Side-chain swaps in a minibinder against a bacterial DUF2249 protein

The target was a bacterial DUF2249 domain-containing protein.

Target sequence: MNLLPQNAQEIEVVGATVPFYKYEENGVTFIQFDSSKAGHPEPMINAMSGLQTIQGDEKLIMLNSKPPMGLFPKIENEFDFEHEEIKPGLTRVVFSKKGQNTTDTNFNDTTCGGGSCSN

Starting sequence of the 91-residue minibinder: NFFSKKVLKEYAEEFRRNMDSTSAKILLPFLLFLRPLGPEGELSESEKAWFRRQSKRLSRKAKRALIKFLEKNGFKDSKAYKFLKRIMGLN

In silico complex, binder last:
Amino acid sequence: MNLLPQNAQEIEVVGATVPFYKYEENGVTFIQFDSSKAGHPEPMINAMSGLQTIQGDEKLIMLNSKPPMGLFPKIENEFDFEHEEIKPGLTRVVFSKKGQNTTDTNFNDTTCGGGSCSN
Amino acid sequence: NFFSKKVLKEYAEEFRRNMDSTSAKILLPFLLFLRPLGPEGELSESEKAWFRRQSKRLSRKAKRALIKFLEKNGFKDSKAYKFLKRIMGLN
């Protein structure tokens, strides 16, 4: 029971212990893996492998038997995540990189983030 | 921070150059697990069992490389380091 679109391509991910796939939907690139049948600690290892692979606005999809609650505190400073039980015993987690869409320069529609500016 | 993309890629390349491909593929998950655990972390029995199973597939060269990594990254007096040295036969 694969939850992959037909255009998904298998890719190599450094550190992975399960297959990873890459596909595009609606202009967004997804990298996806299924750890729902893997035992601890492999789901966490594969999530971390995927997270270090995604770039820019790419998103990581993790299929797992339950939400990886032990992972979230470790990565929440760098990544946003959402999870949903899509059917009994199968959780889909979507990760994205936090606010890294701009260069080190100031963001054009906000106040200075690290400069000497004041309002 | 939690992920060091640069460090992981450097070790992946070093392992690929300096050991068999099977060992290189096994060691990278070891590093990914051990880094966020840290030197103060303890291994559960299921984690120990996983490390034992994967370590059987490592070459002697790969075992030494992992131990050196742990020493270089502040794990030398950790419980994880002592465990891994023991199961790998490196005293």

All structures and binding effects described here were predicted by computation, and none were measured.

The first candidate carried the binder swaps P36L and S46E, and its predicted complex appeared more stable than that of the starting design. Pro36, in helix 2, had rested against the target's Met48. Leu36 also reached Met44 and Lys74, with a backbone hydrogen bond to the latter. In helix 3, Glu46 lay against the target's His40, which Ser46 had only grazed. Both longer side chains plausibly filled unused space. This candidate became the template, the design on which further swaps were made.

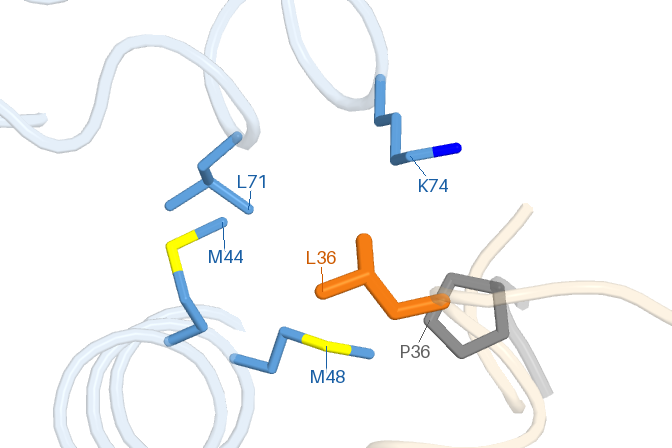
P36L near Met44, Met48 and Lys74, with the old side chain in gray, the new one in orange and the target's residues in blue. Dashes in these pictures mark polar contacts in a single prediction; only those that persist from model to model count as bonds in the text.

Between the template and a candidate with F2D and L28A, neither was predicted to bind better. Phe2, in the binder's opening loop, had touched the target's Met48, whereas Asp2 found no lasting partner. In helix 2, Ala28 only brushed the target's Val14 and Gly15, where Leu28 had leaned on Val14. The binder shifted, but these hydrophobic contacts seemed dispensable. The template was kept.

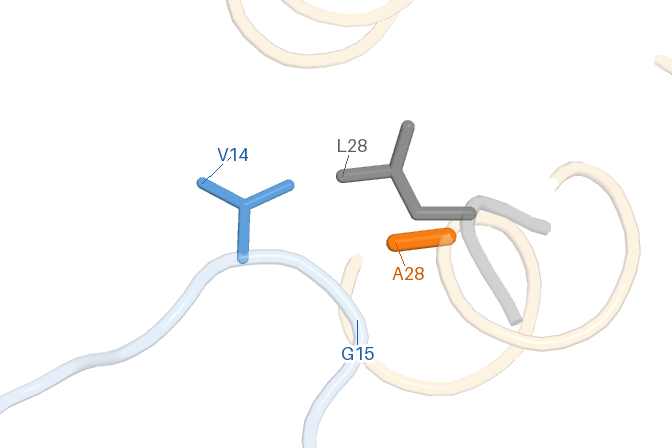
L28A beside the target's Val14 and Gly15.

After P29D and L36K, predicted binding deteriorated sharply, and the binder could not be placed reliably. Pro29 of helix 2 had nestled against the target's Gly15, Thr17 and Ile45, and Leu36 against its methionines. Putting charges into these largely nonpolar sites was probably costly, although either swap could have been responsible.

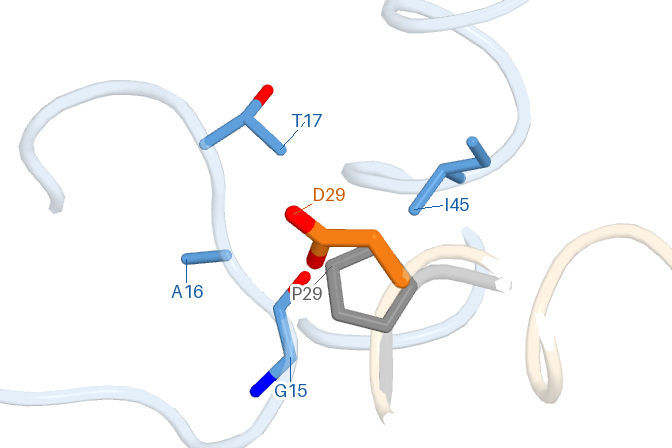
P29D overlaid on the template's pose, near the target's Gly15, Ala16, Thr17 and Ile45.

Versus the template, a candidate with F2Y and F3R was probably the weaker binder, according to the prediction. Tyr2 lay against the target's Glu78 and Phe79 instead of Met48. Arg3 skimmed Glu78, where Phe3 had skimmed Gln52. The binder's loop thus changed partners, apparently for a poorer arrangement, and the swaps were dropped.

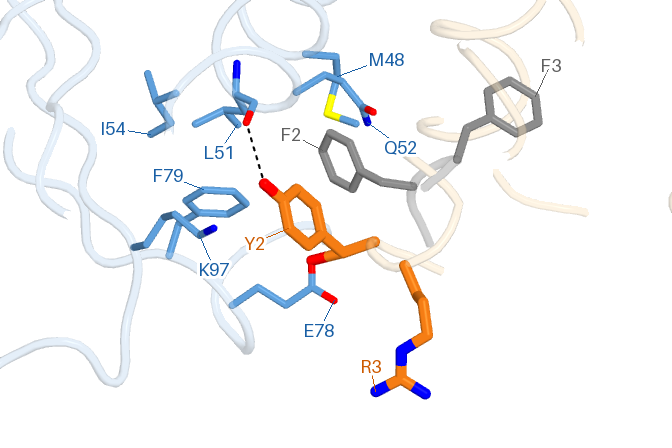
F2Y and F3R with the target's Met48, Gln52, Glu78 and Phe79.

Judged against the template, K5L with F33A diminished predicted binding. Leu5, in helix 1, made firmer contact with the target's Gln52 than Lys5 had. In helix 2, however, Phe33 had spanned the target's Pro41 and Ile45, and Ala33 reached only Ile45. The binder's Pro29 also lost touch with Ile45. Removing the ring may have loosened this hydrophobic cluster.

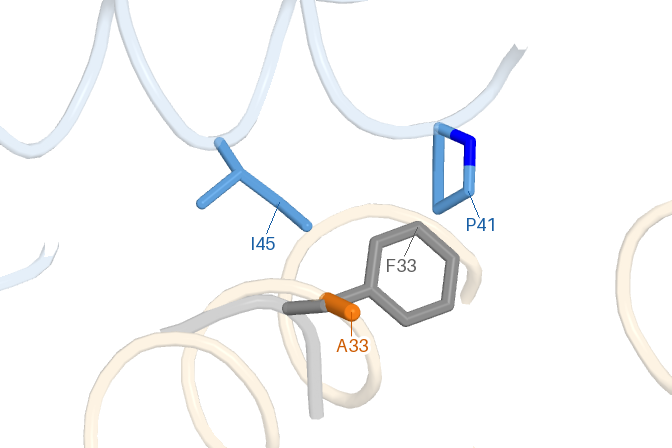
F33A beside the target's Pro41 and Ile45.

Carrying P29L and E46S, the modelled complex appeared far less stable than the template's, and no dependable arrangement emerged. E46S merely restored the starting serine, which had been compatible with docking, so suspicion fell on Leu29. Leucine preserved hydrophobicity, but may have fitted poorly where the compact proline ring had met the target's Gly15, Thr17 and Ile45.

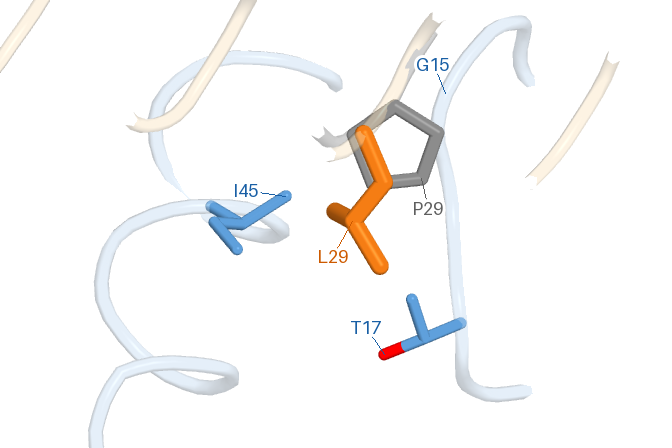
P29L overlaid on the template's pose, near the target's Gly15, Thr17 and Ile45.

Of the template and a candidate with F2H and L32Q, the better predicted binder was the candidate. His2 gave up the loop's contact with the target's Met48. In helix 2, Leu32 had touched the target's Gly15 and Met48, while Gln32 lay along Ile45 and Met48 and hydrogen-bonded to Ser49 and Gln52. Glutamine seemed suited to this mixed surface, offering a nonpolar stem and a polar tip. The binder's Arg35 also gained a hydrogen bond to Gln52, and Lys5 gained one to that residue's backbone, although Leu36 lost its bond to Lys74. Both swaps passed into the new template.

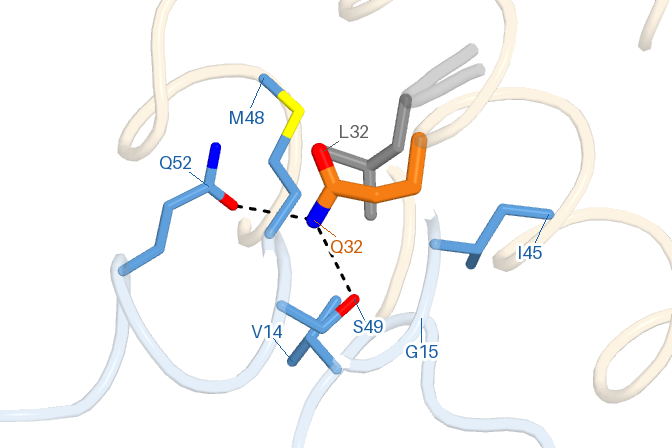
L32Q among the target's Gly15, Ile45, Met48, Ser49 and Gln52.

With E46Y and W50I in helix 3, predicted binding fell steeply, leaving the binder's position uncertain. Trp50 had covered the target's Pro41, Glu42 and Ile45 and hydrogen-bonded to Glu42. Isoleucine offers neither that broad face nor a side-chain donor. Tyr46 also replaced a glutamate next to the target's His40, so the loss could not be assigned to one swap.

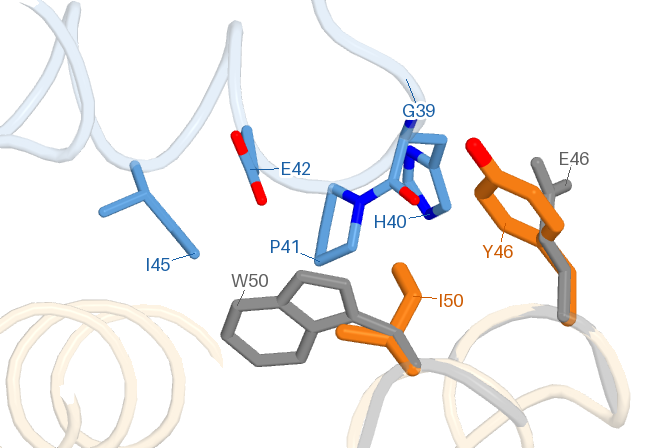
W50I and E46Y overlaid on the template's pose, near the target's His40, Pro41, Glu42 and Ile45.

A candidate with P29F and W50R was expected to be a much weaker binder than the template, and it gave no trustworthy docking. Phe29 may have crowded the target's loop around Gly15. Arg50 could in principle pair with the target's Glu42, but was probably a poor substitute for an aromatic surface over Pro41 and Ile45.

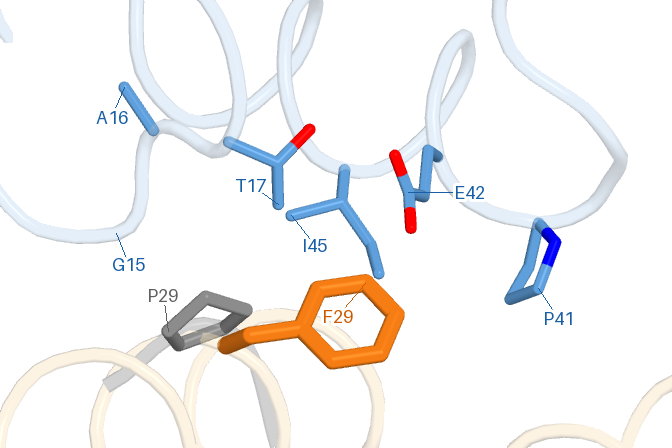
P29F overlaid on the template's pose, near the target's Gly15, Thr17 and Ile45.

Relative to the template, K5R with E47M greatly reduced predicted binding. Arg5 still touched the target's Gln52 but lacked the lysine's hydrogen bond to its backbone. In helix 3, Met47 stayed against the target's His40 but lost the hydrogen bond that Glu47 had made, and the binder shifted. Contact alone apparently did not replace these polar interactions.

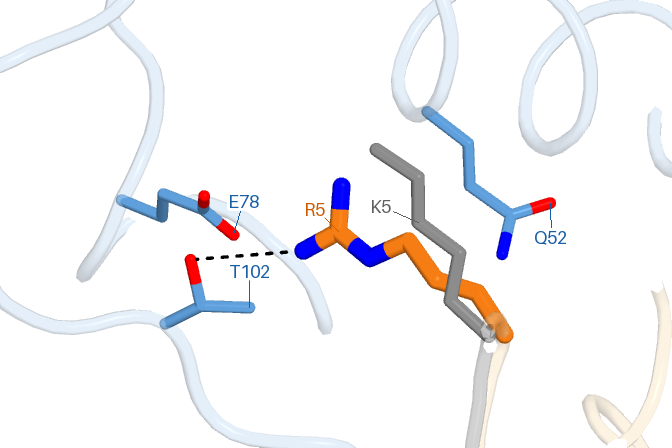
K5R near the target's Gln52, with the old binder overlaid on the new pose.

With F33V and E47Q, the computed complex appeared far less stable than the template's. Val33 retained the target's Ile45 but missed Pro41, as alanine had, and the binder's Gln32 slipped off Ile45. Gln47 left the target's His40 and only grazed Pro41. Since glutamine closely matches glutamate in size, the lost bond suggested that the carboxylate itself mattered.

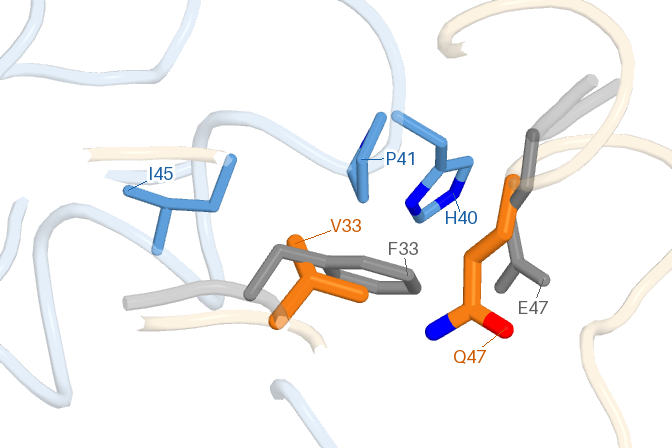
F33V and E47Q beside the target's His40, Pro41 and Ile45.

Between the template and a candidate with K5E and L8F in helix 1, the prediction favored the template. The binder adopted a different pose, in which Glu5 met the target's Val14 instead of bonding to the backbone of Gln52. Phe8 had no stable partner, whereas Leu8 had touched Val14. Charge reversal or added bulk could have displaced the helix.

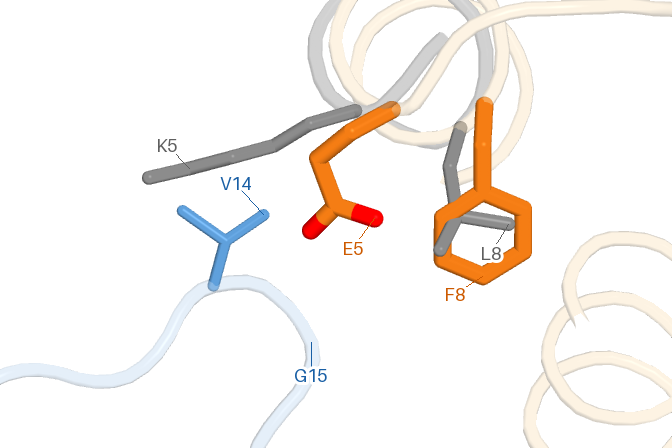
K5E and L8F near the target's Val14 and Gly15, with the old binder overlaid on the new pose.

Following R35K and E47R, predicted binding deteriorated severely, and the complex could not be modelled with confidence. Lys35 kept the charge of Arg35 in helix 2, but not the guanidinium group that had bonded to the target's Gln52. Arg47 replaced a hydrogen-bond acceptor beside the target's His40 with a long, positive donor, plausibly the more disruptive change.

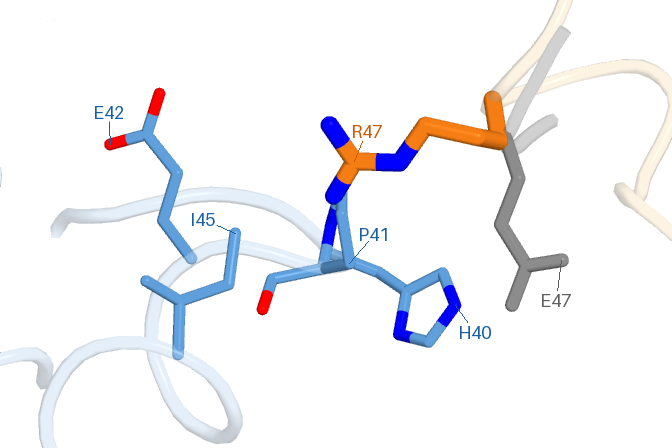
E47R overlaid on the template's pose, near the target's His40, Pro41 and Glu42.

Versus the template, the candidate with Q32N and E47G was predicted to be much the weaker binder. The shorter Asn32 kept a hydrogen bond to the target's Ser49 and added one to the backbone of Val14, but lost Ile45, Met48 and Gln52. Gly47 no longer engaged the target's His40 and may also have weakened the binder's helix. Reach seemed to matter at both sites.

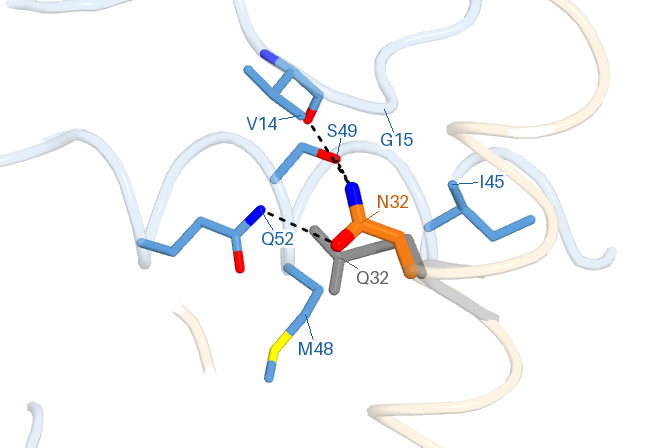
Q32N among the target's Val14, Ile45, Met48, Ser49 and Gln52.

Judged against the template, R35H with E47D markedly diminished predicted binding, and no credible pose was found. His35 may have been too short to reach the target's Gln52. Asp47 kept the negative charge but held it closer to the backbone, perhaps too far from the target's His40. Every replacement of Glu47 had accompanied a large predicted loss, though always alongside another swap.

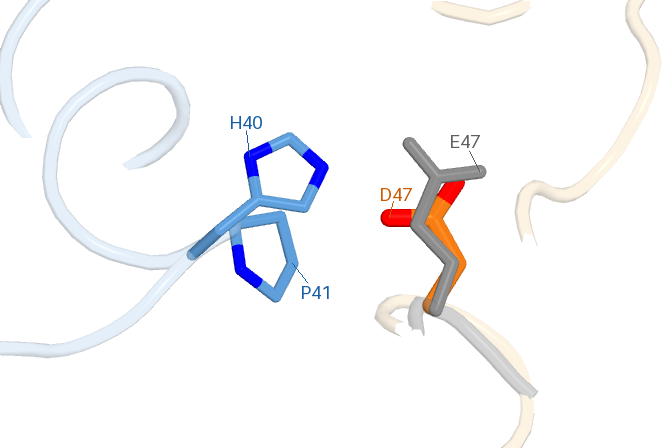
E47D overlaid on the template's pose, near the target's His40 and Pro41.

Carrying K5E and Q32G, the predicted complex appeared less stable than the template's. Glu5 touched the target's Gln52 without bonding to its backbone. Gly32, having no side chain, gave up the contacts with the target's Ile45, Met48, Ser49 and Gln52. The decline was smaller than with Q32N and E47G, hinting that Glu47 had been the costlier loss in that pair.

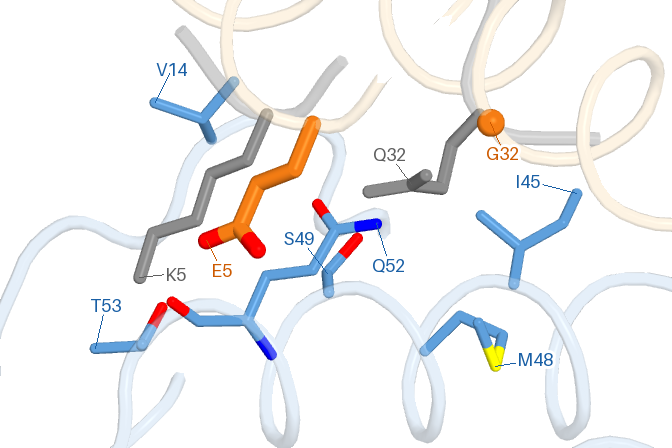
Q32G and K5E near the target's Ile45, Met48, Ser49 and Gln52.

Of the template and a candidate with L8F and L28N, the candidate was computed to be the better binder. Phe8 kept the leucine's contact with the target's Val14 and extended to Gln52. Asn28 settled against Val14, whereas Leu28 had only brushed Gly15. The binder shifted, and Lys5 lost its hydrogen bond to the target's backbone. Phe8 had found no partner when paired with Glu5, so its usefulness probably depended on its neighbors and the pose. This candidate became the template.

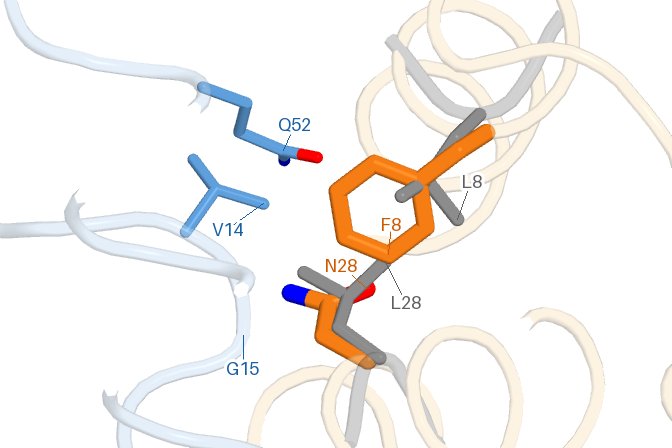
L8F and L28N near the target's Val14, Gly15 and Gln52, with the old binder overlaid on the new pose.

After S23T and N28I, predicted binding remained comparable. Position 23 of helix 2 made no persistent contact with the target as either serine or threonine. Ile28 touched the target's Gly15 as well as Val14, without apparent benefit, suggesting that this position tolerated both polar and nonpolar side chains. The template was retained.

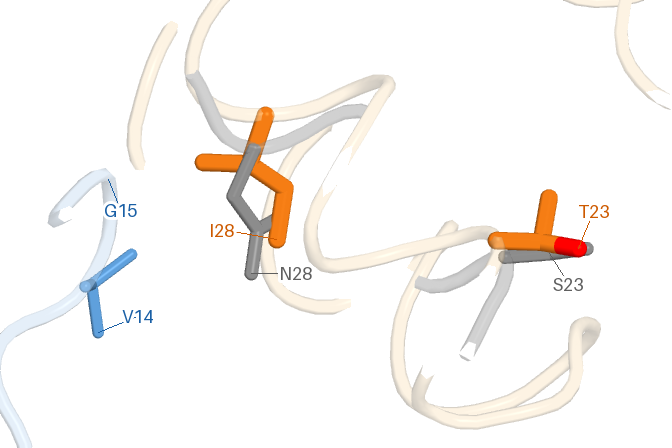
N28I and S23T, shown with the target's Val14 and Gly15.

The best design overall therefore carried F2H, L8F, L28N, L32Q, P36L and S46E. It was predicted to bind far better than the starting design, with a confidently modelled interface.

Final sequence: NHFSKKVFKEYAEEFRRNMDSTSAKILNPFLQFLRLLGPEGELSEEEKAWFRRQSKRLSRKAKRALIKFLEKNGFKDSKAYKFLKRIMGLN

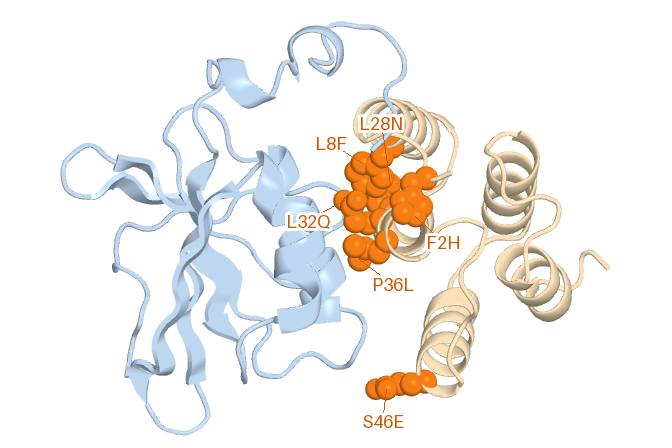
The final complex, with the target in pale blue, the binder in pale orange and the side chains that differ from the start as orange spheres.

Because all swaps came in pairs, the preferences of single positions remained inferences. The predictions favored a closely fitted hydrophobic core around the target's Ile45: a compact Pro29 against Gly15 and Thr17, an aromatic Phe33 reaching Pro41, and Trp50 covering Pro41 while bonding to Glu42. Beside this core, they favored Leu36 on the target's Met44 and Met48, and Phe8 across its Val14 and Gln52 in a suitable pose.

They also favored polar groups of the right length: Glu47 bonding to the target's His40 with Glu46 alongside, Gln32 bridging Ser49 and Gln52, and Arg35 bonding to Gln52, with Lys5 nearby. Binder positions 2 and 28 appeared more forgiving. The changes to avoid, on these predictions, were bulk or charge at position 29, loss of the aromatic rings at 33 and 50, shortening of Gln32, and replacement of Lys5 or especially Glu47, even by close chemical relatives.